How does a small protein grip a surface that is both oily and charged? This site on ribosomal RNA small subunit methyltransferase D from Annandia set phenylalanines and isoleucines among lysines and acidic residues, so a binder had to cover the hydrocarbon without stranding the charges. The structures and binding effects that follow, however plausible, were computed and never measured.

The target: MKNNKIHIISGKFYKRKLLLINNKQMKPTTNFMRKTLFNWLKNNLKNYICLDCFAGSGVLGLESLSHNAKKIIFIENNYNSIKKLKKNISFLKIKKNKIIYNNTLDWLMHFGNPQNIVFIDPPFKDLDIFLIEKLIFILEKYNWLKSGSFIYIEHSYYKKIIIPKNFLLYKKKKKKSIYNLYIKN

The starting binder: SQEIADFYFEYFQYYYPDPTEADYEEFKEMLEDVVEMYKESGASPEVVRAREEGAREALRLARELLQ

The two are predicted to dock like this:
């Protein structure tokens, strides 16, 4: 079995290694983009409650804890990904987390607690623009967002996503994909 | 395509609770842009048709909410 590894880019877990999913259909956020995203968040997530909607091996959510996030909820529907996530959490000795083994949209369809940041990096980003639009709507409708919440979205460069008018584009980066950070009014 | 129509109609009701003709035209342009994106991206005829039919039905329902 081929294991890909990645490391925490910055913060209190700097250089700690993480196990990745060995699945060609799932692409982890690059080192460049993780560094960029957390720079946009000013490298400090103190008191942040974070939601990682398509956690994979947990790279984004774990990086947020490295920047002092208060709590992270991981949602992932792939069993092998969950196993890798649990190993990474154990390796880092992290206690401030919740792991949800479920379909993201199905689990979020209940009245929730507002999150300070939601990471939306689905494994189907070339084919699932409609999924992202539905997810944002569910997050709004079921109280997973509040004024000042951030939503991070990674999607294909040539794809257009309907974003509700009450979200303001805060930061954007274009490479092979489009990386957007929105803030809810 | 019924799933698509149901979603966009619920979206319209949620974000445009007291819709004007201008709101409808904005919504229509948004949906048309998304459909065009699917066509330009080379999506299969079945996918394009489903998106077109969903958008058309959502717009039909949305128009019924106008004064």
């Amino acid at each position: 079995m081929k294991n890909n590894k990645i490391h925490i880019i910055s913060g209190k877990f700097y250089k700690r290694k993480l196990l990745l999913i060995n699945n060609k259909q799932m692409k982890p956020t690059t080192n460049f983009m993780r560094k960029t995203l957390f720079n946009w968040l000013k490298n400090n997530l103190k008191n942040y409650i974070c939601l990682d909607c398509f956690a994979g091996s947990g790279v984004l959510g774990l990086e947020s804890l490295s920047h002092n996030a208060k709590k992270i909820i991981f949602i992932e529907n792939n069993y092998n990904s969950i196993k890798k996530l649990k190993k990474n959490i154990s390796f880092l000795k992290i206690k401030k987390n919740k792991i949800i083994y479920n379909n993201t949209l199905d689990w979020l369809m209940h009245f929730g607690n507002p999150q300070n940041i939601v990471f939306i990096d689905p494994p189907f980003k070339d084919l699932d623009i409609f999924l992202i639009e539905k997810l944002i709507f569910i997050l709004e409708k079921y109280n997973w967002l509040k004024s000042g919440s951030f939503i991070y979205i990674e999607h294909s460069y040539y794809k257009k996503i309907i974003i509700p008018k009450n979200f303001l584009l805060y930061k954007k980066k274009k490479k092979k994909s489009i990386y957007n950070l929105y803030i809810k009014n | 395509s019924q799933e698509i129509a149901d979603f966009y109609f619920e979206y319209f009701q949620y974000y445009y609770p007291d819709p004007t003709e201008a709101d409808y035209e904005e919504f229509k342009e948004m949906l048309e842009d998304v459909v065009e994106m699917y066509k330009e991206s080379g999506a299969s005829p079945e996918v394009v048709r489903a998106r077109e039919e969903g958008a058309r039905e959502a717009l039909r329902l949305a128009r019924e909410l106008l004064q």

The binder's first helix lay along the target's Phe130, Glu133, Lys134 and Phe137. Its second met the target loop around Ile162, and its third supplied Arg51. Each step was compared with the baseline, the best design up to that point.

We began in the first helix with isoleucine 4 to methionine, phenylalanine 7 to leucine and tyrosine 15 to phenylalanine. Predicted affinity fell, and the swaps were dropped. Met4 and Leu7 kept their predecessors' partners, while Phe15, lacking a hydroxyl, lost the hydrogen bond to the target's Glu140 despite gaining a backbone one with Lys165. That loss or the missing ring at position 7 may have mattered.

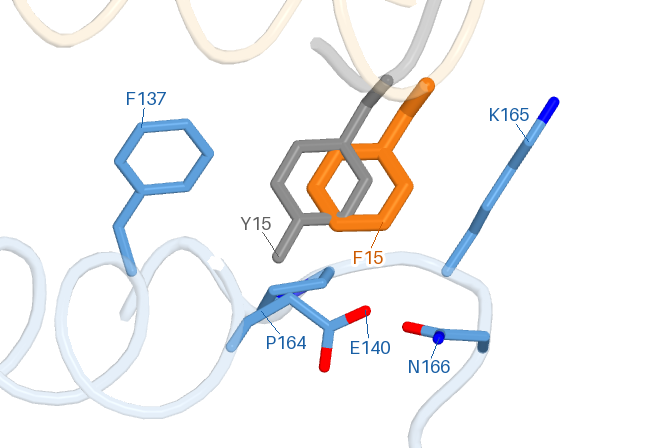
Tyrosine 15 to phenylalanine near Phe137, Glu140 and Lys165, with the old side chain gray, the new one orange and target residues blue. Only one of the repeated predictions is pictured each time, with dashes for its possible hydrogen bonds; some don't hold up in repeat predictions, and the text doesn't count them.

Next came glutamate 3 to arginine and glutamate 10 to aspartate in the first helix, with tyrosine 38 to phenylalanine in the second. This was a far poorer predicted binder and was discarded. The glutamates had formed salt bridges with the target's Lys134 and Lys141. Reversing one charge and shortening the other side chain could have spoiled both, but the variant could not be placed reliably on the target.

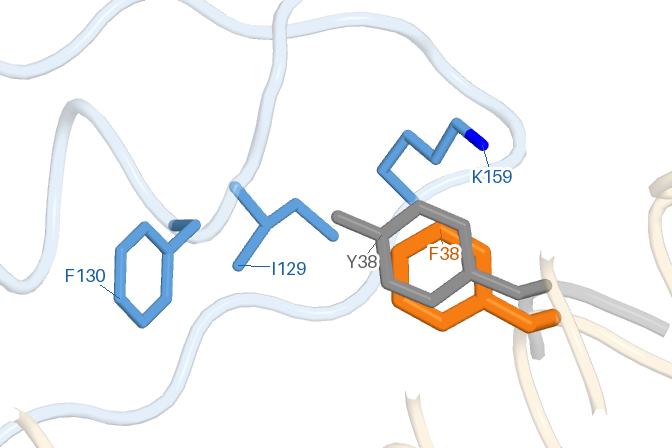
Tyrosine 38 to phenylalanine beside the target's Ile129, Phe130 and Lys159.

With arginine 51 to isoleucine, in the third helix, predicted binding was much weaker, so arginine stayed. It had rested against the target's Phe130, whereas isoleucine found no lasting partner, and the binder's Tyr11 and Tyr15 also lost contacts. Arginine's reach or charge was probably needed.

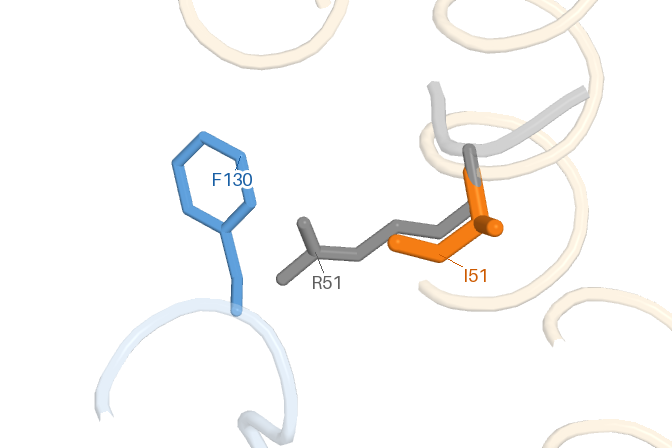
Arginine 51 to isoleucine near the target's Phe130.

Changing glutamate 10 to proline lowered predicted affinity and was not kept. The salt bridge to the target's Lys141 vanished, and contact with Phe137 dwindled. Proline also lacks a backbone amide hydrogen, so it may have disturbed the first helix.

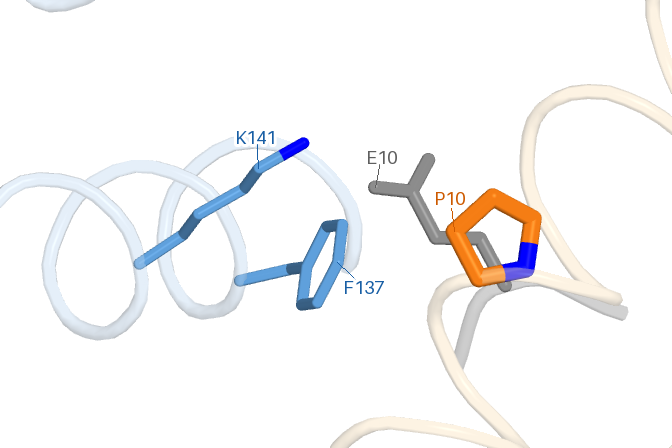
Glutamate 10 to proline beside the target's Phe137 and Lys141.

The following step combined glutamate 3 to tyrosine, tyrosine 11 to leucine and, in the second helix, serine 41 to glutamine. Predicted binding was about the same, and the baseline stood. Tyr3 traded the salt bridge for contact with the target's Phe130, Leu11 still met Ile162, and Gln41 reached Tyr158. Gains and losses may have cancelled.

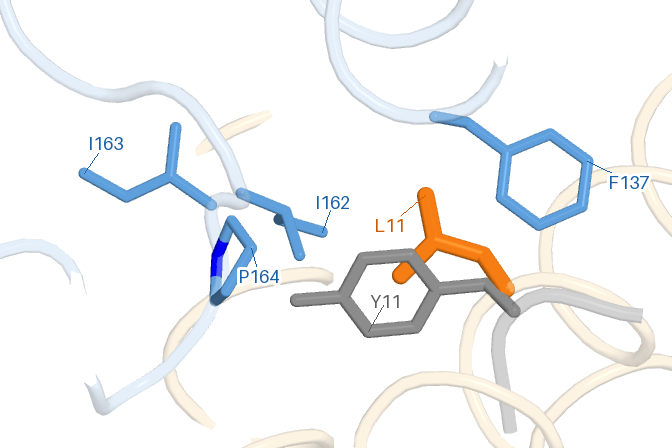
Tyrosine 11 to leucine among the target's Phe137, Ile162, Ile163 and Pro164.

Then came methionine 37 to glycine, in the second helix. The result was expected to be a stronger binder and became the baseline. Methionine had lain against the target's Ile129 and Lys159, while glycine only grazed the loop. Meanwhile the binder's Ser41 settled against Lys159 and its Tyr8 against Glu133, though Arg51 left Phe130. Removing bulk perhaps let the helix seat better.

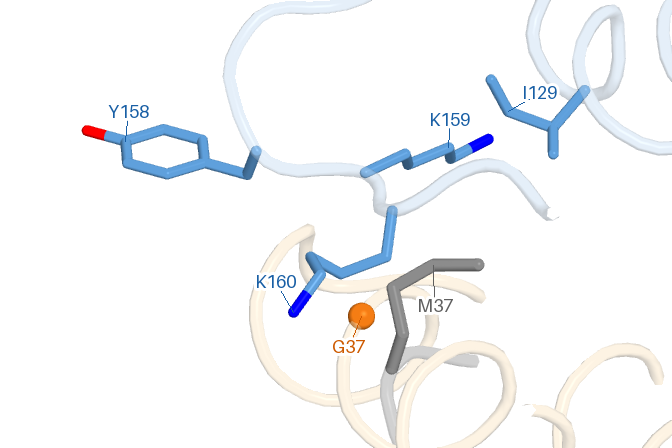
Methionine 37 to glycine near the target's Ile129, Tyr158, Lys159 and Lys160.

On that background, the first helix received phenylalanine 7 to tyrosine, tyrosine 11 to phenylalanine and tyrosine 14 to isoleucine. Predicted affinity fell, and none was retained. The binder moved to a different pose, with all three residues leaving the target's Phe137 and Ile162 region for Phe124, and Tyr7 hydrogen bonding to Asp126. No single swap could be blamed for the move.

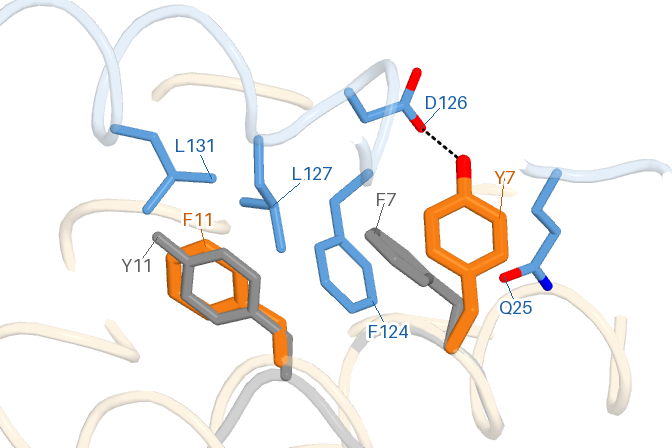
Phenylalanine 7 to tyrosine and tyrosine 11 to phenylalanine by the target's Gln25, Phe124, Asp126, Leu127 and Leu131, with the old binder overlaid on the new pose.

Tyrosine 38 to alanine gave a poorer predicted binder, so tyrosine remained. Its ring had met the target's Ile129 and Lys159, and alanine kept neither contact. The binder's Tyr8 also lost some packing. Although it was next to Gly37, this position apparently needed its bulk.

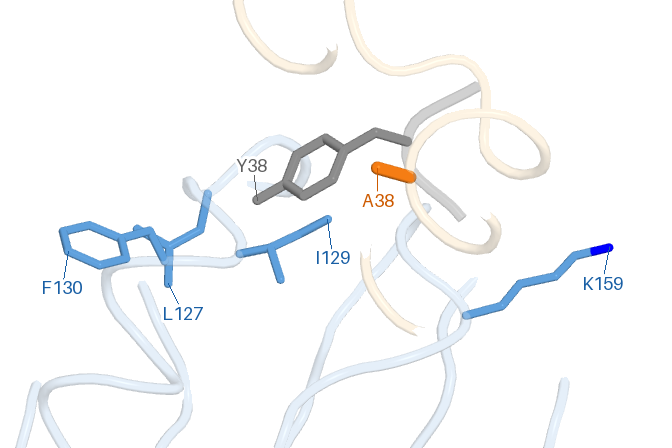
Tyrosine 38 to alanine beside the target's Ile129, Phe130 and Lys159.

Another step joined phenylalanine 7 to asparagine, tyrosine 11 to leucine and, in the second helix, leucine 31 to isoleucine. Predicted binding was far weaker, and the set was abandoned. No trustworthy pose emerged. Phe7 had spanned the target's Phe130, Glu133, Lys134 and Phe137, while the other two had touched Ile162. Since Leu11 had been tolerated earlier, small, polar Asn7 was a likely culprit, though it was not tested alone.

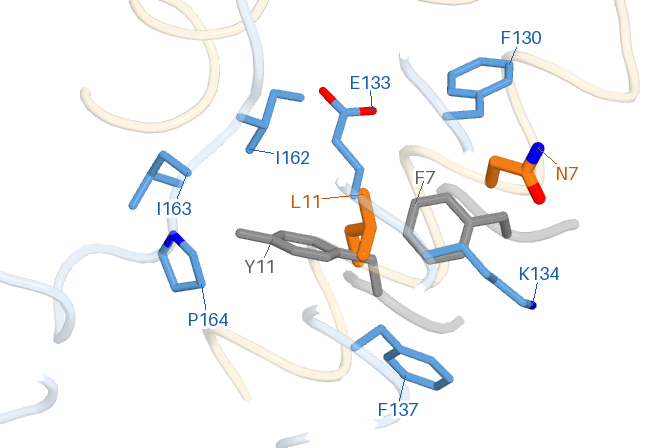
Phenylalanine 7 to asparagine and tyrosine 11 to leucine facing the target's Phe130, Phe137 and Ile162.

With tyrosine 14 to histidine, valine 34 to phenylalanine and tyrosine 38 to arginine, predicted affinity fell sharply, leaving the baseline unchanged. His14 still met the target's Phe137. In the second helix, Phe34 extended beyond Ile162 to Phe130 and Glu133, and Arg38 put a positive charge near Lys159. Crowding and repulsion could both have contributed.

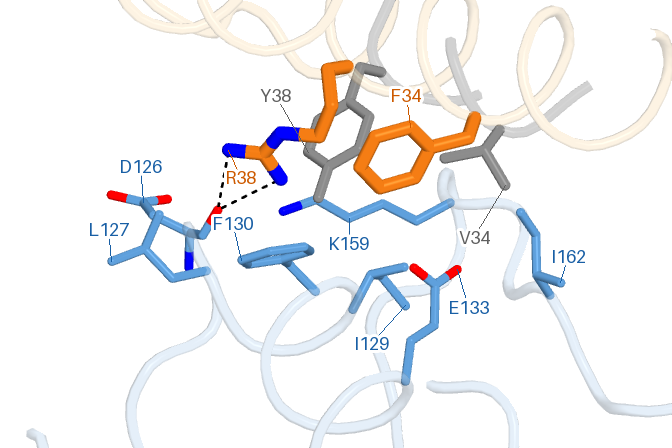
Tyrosine 38 to arginine and valine 34 to phenylalanine near the target's Phe130, Glu133, Lys159 and Ile162.

Phenylalanine 7 to tryptophan arrived with glutamate 10 to asparagine and serine 41 to valine. This design was expected to be a much weaker binder and was set aside. Its position on the target was uncertain. The larger ring might not have fitted between the target's Phe130 and Phe137, neutral Asn10 could not form a salt bridge with Lys141, and Val41 replaced a serine that had met Lys159.

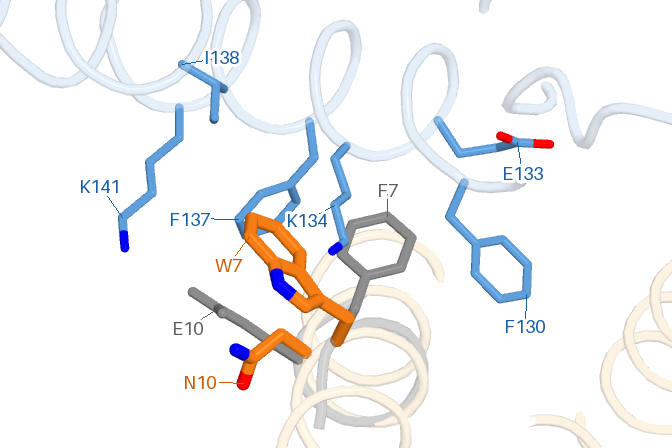
Phenylalanine 7 to tryptophan and glutamate 10 to asparagine along the target's Phe130, Phe137 and Lys141.

Aspartate 6 to asparagine, tyrosine 14 to phenylalanine and glutamate 29 to arginine left predicted affinity essentially level, and were not adopted. Positions 6 and 29 stayed clear of the target. Phe14 kept the contact with the target's Phe137 and added Glu140 and Lys141, suggesting that the hydroxyl was dispensable.

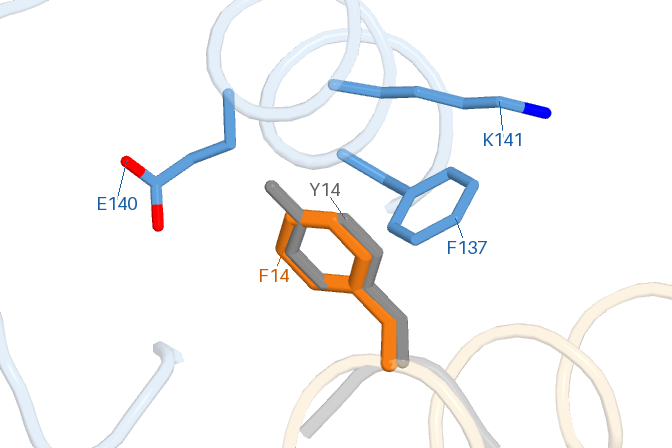
Tyrosine 14 to phenylalanine beside the target's Phe137, Glu140 and Lys141.

For tyrosine 14 to arginine alone, predicted binding was weaker, and the swap was dropped. Arginine touched the target's Phe137 and Glu140 but formed no salt bridge. A flexible, charged chain was presumably a poorer cover for Phe137 than a six-membered ring.

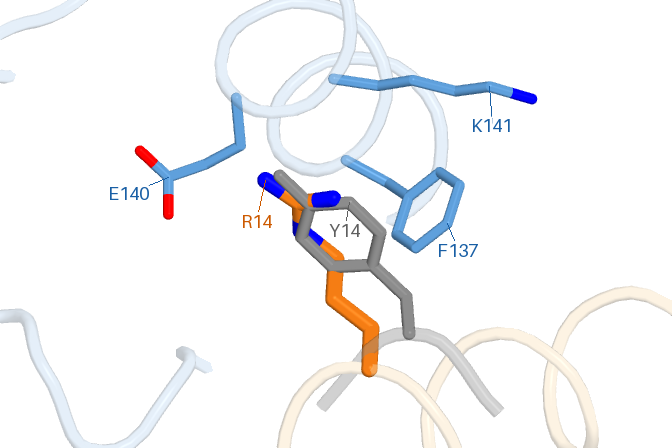
Tyrosine 14 to arginine beside the target's Phe137, Glu140 and Lys141.

Tyrosine 11 to tryptophan made a better predicted binder, which became the baseline. Tyrosine had met the target's Ile162 and Pro164. Tryptophan kept both and reached Phe137, while the binder's Phe27 joined in against Ile162. The broad indole ring seemingly bridged the oily patches of the target's helix and loop.

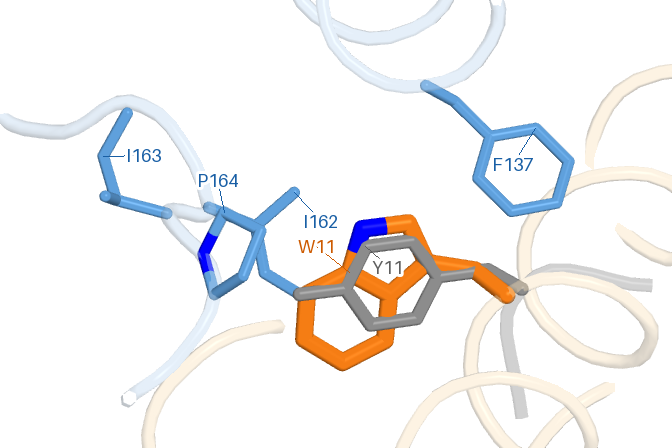
Tyrosine 11 to tryptophan among the target's Phe137, Ile162, Ile163 and Pro164.

To that design were added isoleucine 4 to valine, glutamate 40 to arginine in the second helix, and alanine 43 to serine in the loop beyond. Predicted affinity rose, and all three were kept. Val4 stayed against the target's Phe130. Where the old residues had no lasting partners, Arg40 lay against Tyr158 and Ser43 brushed Lys159. The binder's Arg51 also returned to Phe130. The credit could not be divided among the swaps.

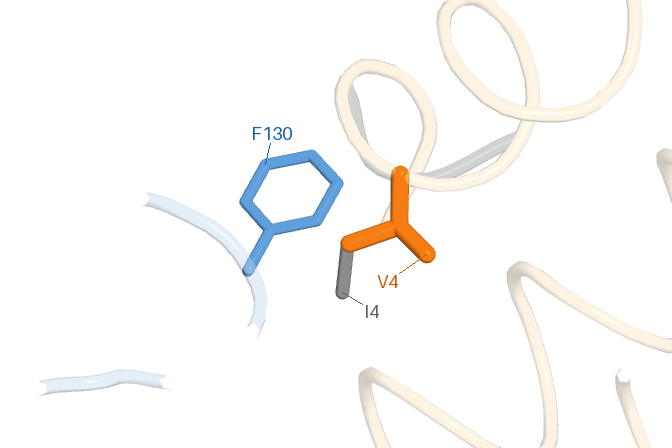
Isoleucine 4 to valine beside the target's Phe130.

That design, carrying Val4, Trp11, Gly37, Arg40 and Ser43, was the best overall, with a confidently modelled interface and far stronger predicted binding than the start.

Its sequence: SQEVADFYFEWFQYYYPDPTEADYEEFKEMLEDVVEGYKRSGSSPEVVRAREEGAREALRLARELLQ

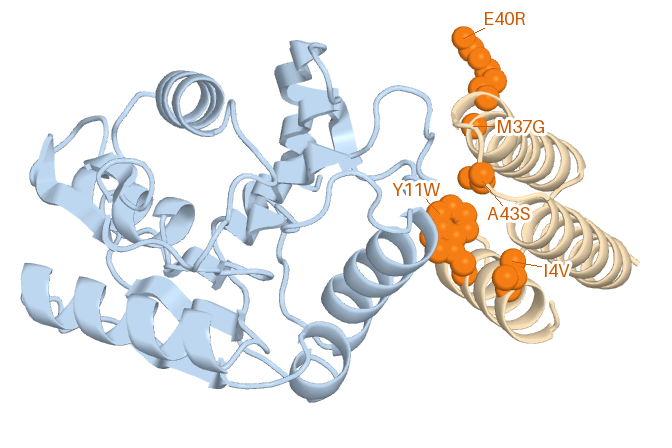
The final complex, with the target pale blue, the binder pale orange and side chains that differ from the start as orange spheres.

So what did this target want? The predictions favored an aromatic face on the binder's first helix: Phe7 between the target's Phe130 and Phe137, Trp11 bridging Phe137 and Ile162, tyrosine or phenylalanine at 14, and Tyr8 and Tyr15 hydrogen bonding to Glu133 and Glu140. Binder glutamates 3 and 10 paired with the target's Lys134 and Lys141, though the first appeared replaceable.

Elsewhere on the binder, they favored hydrophobic residues at 27, 30, 31 and 34 around the target's Ile162, glycine over methionine at 37, and the long side chains of Tyr38 and Arg51, which both ended up bonded to the target's Asp128. They argued against proline at 10, arginine at 14 and shortening 38 or 51. Less certainly, since these swaps came in groups, they also disfavored replacing Phe7, enlarging Val34 or putting a positive charge at 38.